# Minibinder design against malonyl CoA-ACP transacylase from Actinomycetes

Target sequence: MIGDIIPDTVAATVAGAPVLVAEVDAREALLRDGPAAALPAPGTSEGRQLRRWLTQLIVTEWVITTEAEALGVTAGEAPAEENLLPDATARLELGSVAAAAPPLEQVRPVIAEHLRAAARRRAFRVWLDARRAEQVRLAPGYEHPGDPRQPDNTHRH

Starting binder: MTAEERIQDAKAALATSPDPLLAALRLAAAISKFADTGEITADFLARLAREFREERERRRRDPSAASLSPYNDVFEDLALEYIDFVKARLER

All structures and binding outcomes described here were computed rather than measured.

## Round 1: L21F + S67P

Binder L21, in helix 2, lay against target R27, L57 and E61, while S67, in a loop, made no consistent contact. The pair was predicted to boost binding and became the working design. In a shifted pose, F21 kept the leucine's partners and also reached target L54 and I58; P67 stayed clear of the target. The ring may have covered more nonpolar surface, or proline may have stiffened the loop, but the two effects could not be separated.

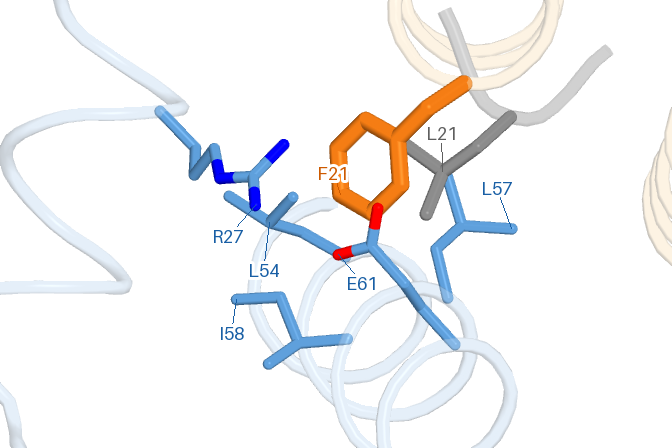
L21F beside target R27, L54, L57, I58 and E61, with the old side chain in gray, the new one in orange and target residues in blue. Only one of the repeated predictions is pictured each time, with dashes for its possible hydrogen bonds; the discussion ignores those that don't recur across predictions.

## Round 2: D36L + F75R

In helix 2, binder D36 touched target E46, and in helix 4, F75 rested on target L57. These substitutions were computed to be strongly unfavorable and were dropped. L36 added contact with target P40, while R75 left L57 for a salt bridge with target E61. That ion pair may have been poor compensation for putting a charge beside a nonpolar patch, though L36 could also have contributed.

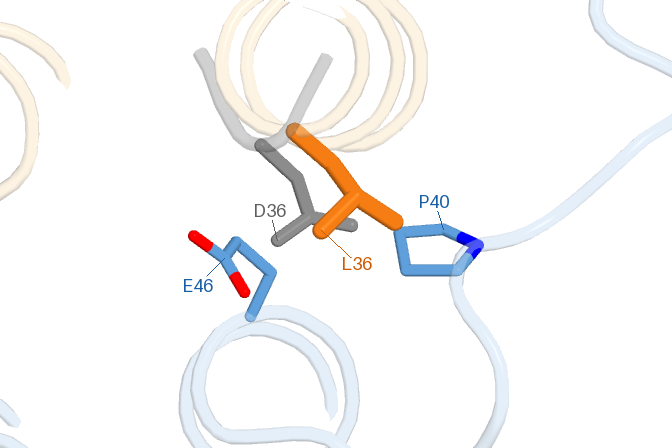
D36L with target P40 and E46.

## Round 3: L78W + R89N

Both positions lay in binder helix 4. L78 sat against target W53, L57 and T60, and R89 formed a hydrogen bond with target S45 and a salt bridge with E46. The variant was predicted to bind far more weakly and was discarded. W78 hydrogen-bonded to the backbone of target W53 but lost T60, and N89 turned to target A38 and P40 as the pose moved. The bulky indole and the missing salt bridge were both plausible causes.

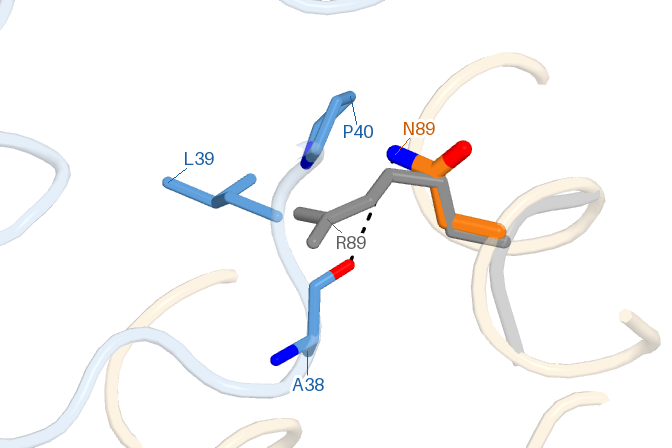
R89N near target A38, L39 and P40, with the old binder overlaid on the new pose.

## Round 4: A28M + A79V

Binder A28, in helix 2, only grazed target L50 and W53, and A79, in helix 4, grazed W53. Enlarging both was predicted to diminish binding sharply, so the alanines stayed. M28 reached target W53 and L57, but V79 had no lasting contact, and binder M28's neighbors lost ground: A29 left target L31 and L78 left W53. The larger side chains probably disturbed a close fit around the target's tryptophan.

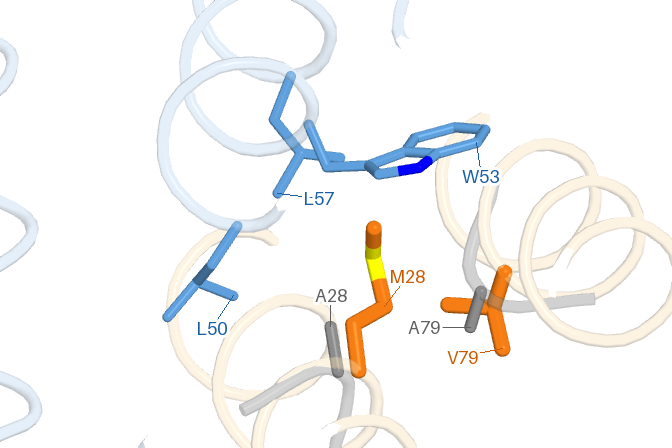
A28M + A79V with target L50, W53 and L57.

## Round 5: A28L + E81A

Binder A28 again began in faint contact with target L50 and W53. E81, in helix 4, touched W53 and formed a salt bridge with target R125. The combination was predicted to be highly deleterious and was not kept. The pose shifted, L28 merely brushed target L57, and A81 retained W53 without the salt bridge. A second poor result with a larger residue at 28 suggested limited room there, although the lost charge may also have mattered.

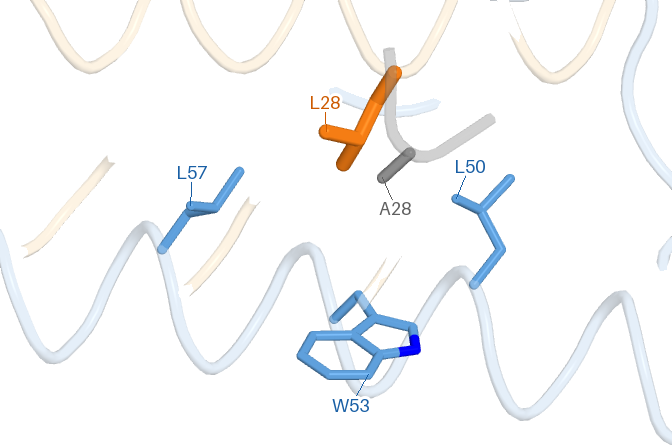
A28L with target L50, W53 and L57.

## Round 6: L25M + L78Q

Binder L25, in helix 2, contacted target L31, L54 and L57, while L78 contacted W53, L57 and T60. Weaker binding was predicted, and the working design stood. M25 exchanged target L57 for R27, and Q78 gained a hydrogen bond to target T60 but lost W53. A polar amide likely suited this largely hydrophobic site less well than leucine, though the effect of M25 was not isolated.

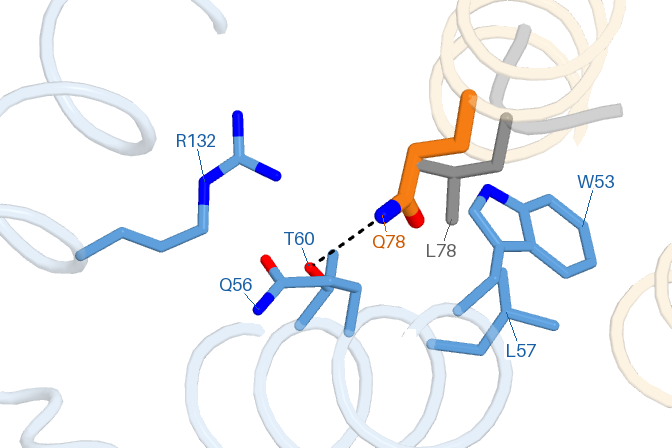
L78Q among target W53, Q56, L57, T60 and R132.

## Round 7: F85K + R89H

In helix 4, binder F85 lay against target W53, H144, P145 and G146, and R89 bonded to S45 and E46. The pair was computed to be very unfavorable and was set aside. K85 kept only target P145, and H89 made a hydrogen bond to E46 in place of the salt bridge. Lost aromatic packing could explain this, as could the loss of arginine's charge and reach, which this round shared with round 3.

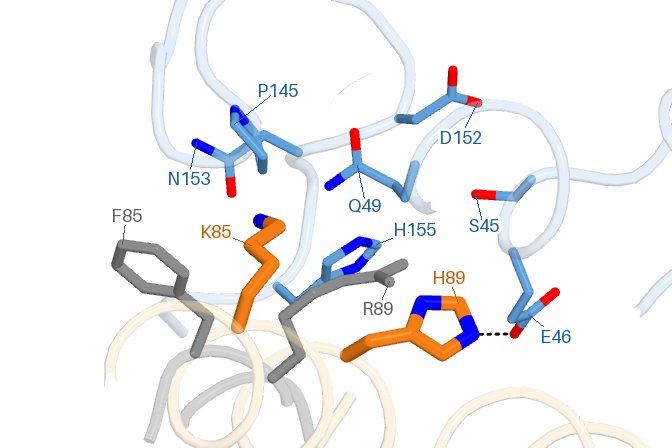
F85K + R89H with target S45, E46, Q49, P145, D152, N153 and H155.

## Round 8: D36S + L78M

Binder D36 sat against target E46, and L78 against W53, L57 and T60. This variant was predicted to bind more tightly and became the working design. S36 still touched E46. M78 kept all three partners, added target Q56 and made a backbone hydrogen bond with W53. Serine may have relieved repulsion between two acids, while flexible, nonpolar methionine may have fitted where tryptophan was too bulky and glutamine too polar.

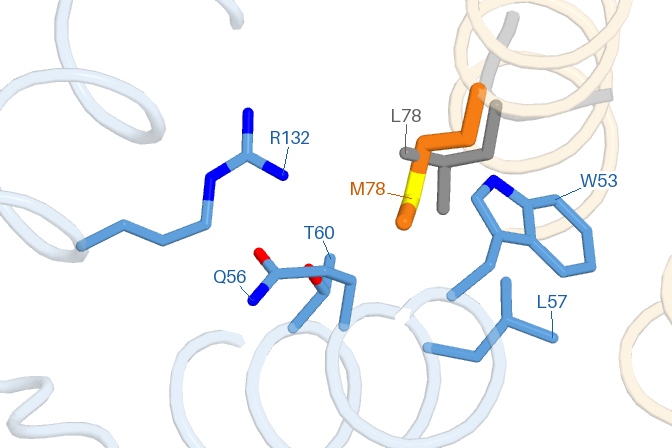
L78M among target W53, Q56, L57, T60 and R132.

## Round 9: K33A + F85H

Binder K33, in helix 2, lay along target loop residues A38, L39 and P40, and F85 now touched H144, P145 and G146. The change was predicted to be neutral and was not adopted. A33 kept all three loop contacts, suggesting that they did not need a long, charged side chain. H85 instead hydrogen-bonded to target Q49, so phenylalanine appeared replaceable by at least one other ring.

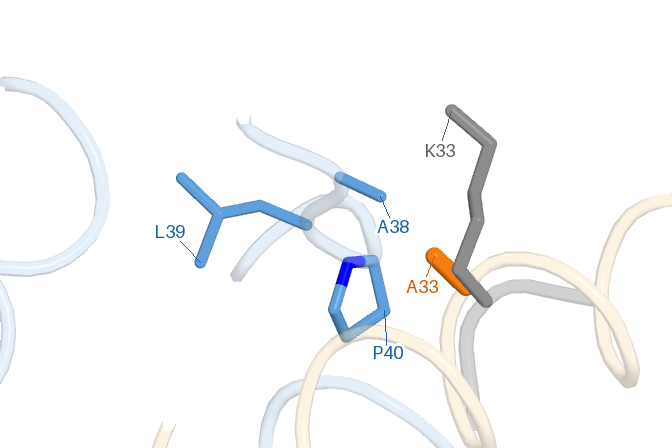
K33A beside target A38, L39 and P40.

## Round 10: L68I + Y82F

Binder L68, in the loop before helix 4, had no stable contact, and Y82, within that helix, touched target W53. The substitutions were predicted to be beneficial, and both entered the working design. The pose shifted, with I68 meeting target R121 and F82 reaching L39 and L50 as well as W53. Binder S32 also gained a hydrogen bond to the backbone of target L31. Removing the hydroxyl plausibly let the ring settle among nonpolar residues, though I68 may have shared the credit.

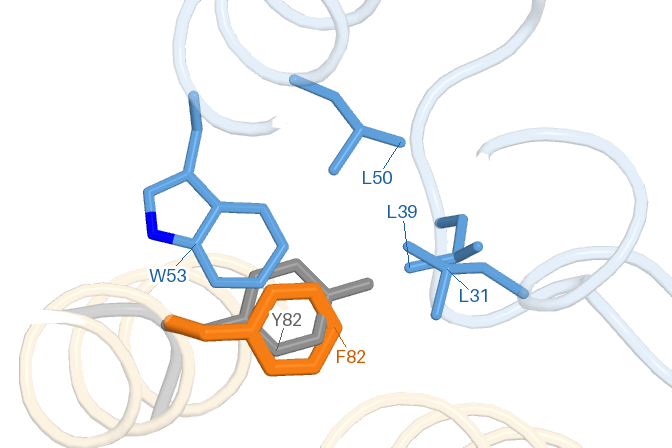
Y82F with target L31, L39, L50 and W53, the old binder superimposed on the new pose.

## Round 11: S36H + L90I

In the working design's new pose, binder S36 hydrogen-bonded to the backbone of target P35, A37 and A38, while L90, in helix 4, skimmed A38. The pair was predicted to diminish binding and was dropped. H36 kept only the hydrogen bond to A37, I90 had no regular partner, and binder S32 lost its bond to target L31. A small hydroxyl probably nestled against this target loop more easily than an imidazole ring.

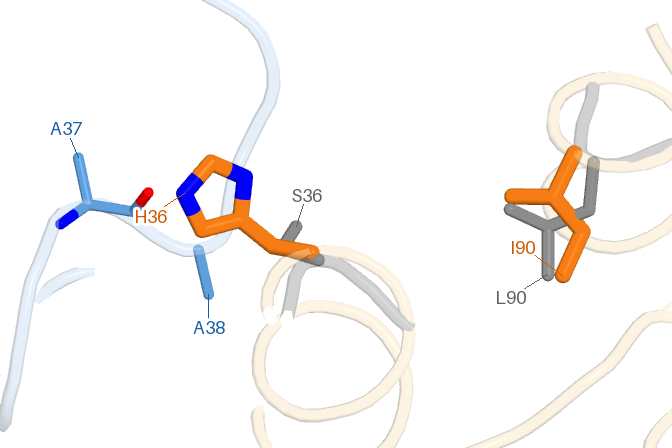
S36H + L90I near target A37 and A38, with the old binder overlaid on the new pose.

## Round 12: R60I + E81D

Binder R60, in helix 3, made a backbone hydrogen bond with target H114 and lay near the like charges of R121 and R125. E81 by now only brushed target W53. Predicted binding was essentially unchanged, so neither substitution was retained. I60 kept the backbone bond and leaned on R121, while D81 remained marginal. Removing the apparent repulsion brought no net gain, perhaps because the arginines were exposed to solvent.

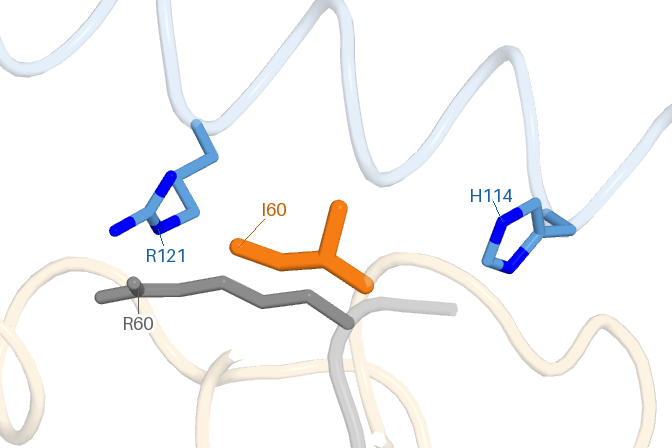
R60I with target H114 and R121.

## Round 13: F21S + D73E

Binder F21 covered target R27, L57, I58 and E61. D73, in helix 4, touched target R121 and made a salt bridge and a backbone hydrogen bond with R125. The outcome was computed to be neutral, leaving the working design in place. S21 contacted only E61, through a new hydrogen bond, and E73 scarcely reached either arginine. Both original side chains thus seemed less important than their contacts implied.

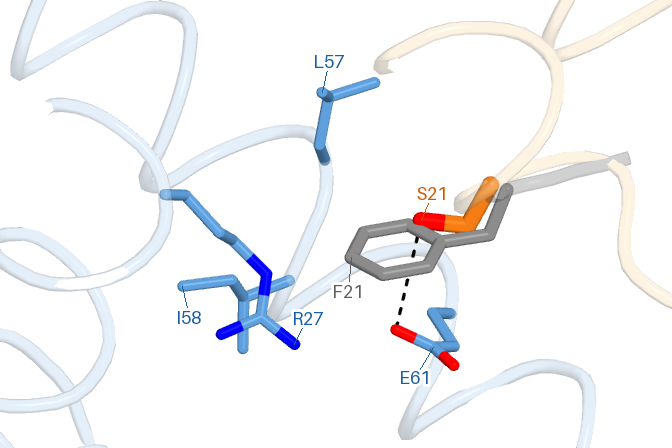
F21S with target R27, L57, I58 and E61.

## Round 14: F21Y + A28G

Binder F21 again began against target R27, L57, I58 and E61, and A28 now rested on W53. Much weaker binding was predicted, and the pair was rejected. Y21 kept those contacts and added a hydrogen bond to R27, but G28 hardly reached target L50 and W53, and the pose moved. Glycine removed a methyl contact and tends to destabilize helices, making it the likelier cause, although the tyrosine hydroxyl could not be excluded.

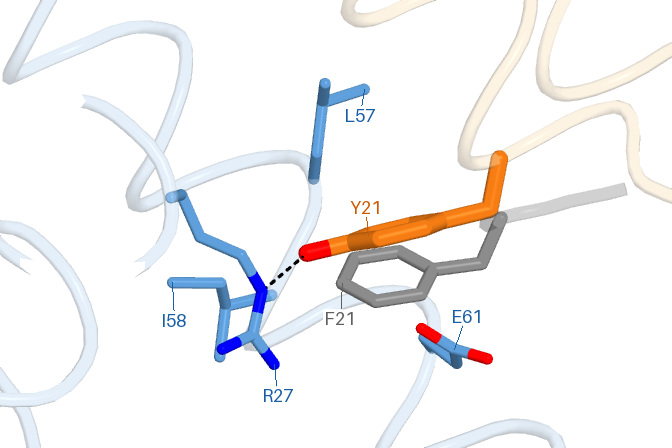
F21Y with target R27, L57, I58 and E61.

## Round 15: F21A + L25I

Binder F21 had the same four partners, and L25, one helical turn away, touched target R27, L30 and L57. These substitutions were predicted to leave binding about the same and were not carried forward. A21 retained only target E61, whereas I25 preserved all of the leucine's contacts. As in round 13, the ring at 21 appeared dispensable in this pose.

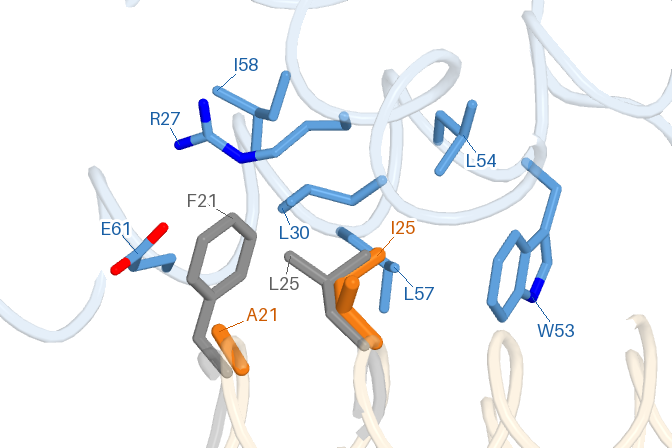
F21A + L25I with target R27, L30, W53, L54, L57, I58 and E61.

## Round 16: D73N + L90S

Binder D73 lay against target R121 and paired with R125, and L90 made glancing contact with target A38. The variant was predicted to be neutral, and the working design was kept. N73 only grazed R125, and S90 had no persistent contact. The salt bridge from 73 seemed to add little, possibly because binder D77 also paired with R125.

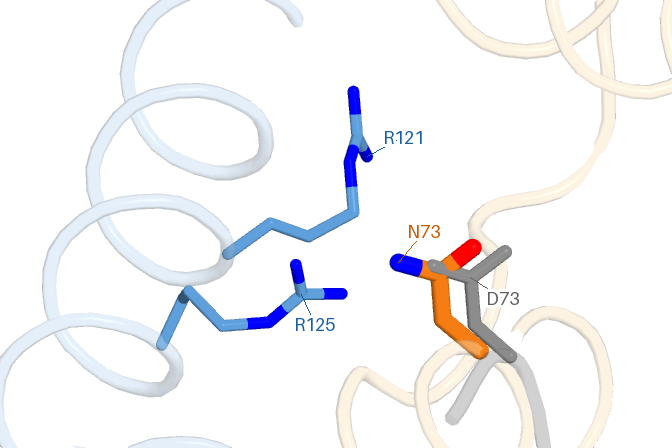
D73N with target R121 and R125.

## The final design

The best design was the one from round 10, carrying L21F + D36S + S67P + L68I + L78M + Y82F. It was predicted to bind far more tightly than the starting binder, with a confidently modelled interface.

Final binder: MTAEERIQDAKAALATSPDPFLAALRLAAAISKFASTGEITADFLARLAREFREERERRRRDPSAAPISPYNDVFEDMALEFIDFVKARLER

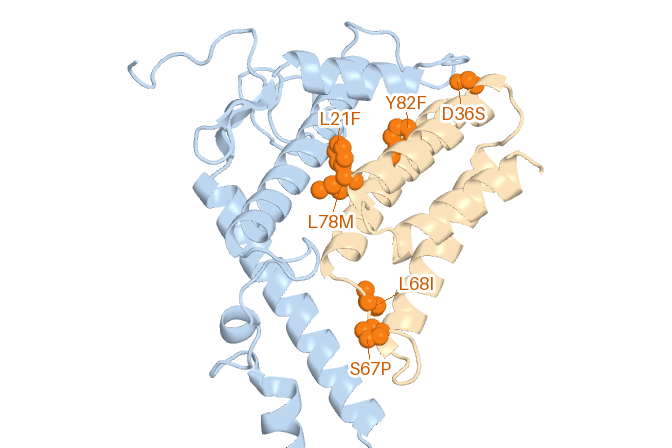
The final complex, with the target in pale blue, the binder in pale orange and side chains that differ from the start as orange spheres.

## What this target wants from a binder

Every round changed two positions, so preferences for single residues remained inferences. The predictions favored a nonpolar face on binder helices 2 and 4, centered on target W53 and L57. That meant leucine or isoleucine at 25, phenylalanine at 75, methionine at 78 and phenylalanine at 82, which also reached target L39 and L50. Alanine was favored at 28, where every variant with a larger or smaller residue fared much worse. Binder P70, Y71 and V74, never varied, extended the modelled interface over target I64, F124 and L128.

At the edges, the predictions favored a small polar residue at binder 36, against the backbone of target P35 to A38, and arginine at 89, paired with target E46. Binder positions 21, 33, 60, 73 and 90 each tolerated quite different side chains, and 85 accepted histidine.

The substitutions to avoid, judging by the pairs predicted to bind more weakly, were arginine at 75, tryptophan or glutamine at 78, lysine at 85, bulky residues at 36 and any change at 28 or 89. New hydrogen bonds or salt bridges did not rescue the variants that gave up nonpolar contact around target W53 and L57.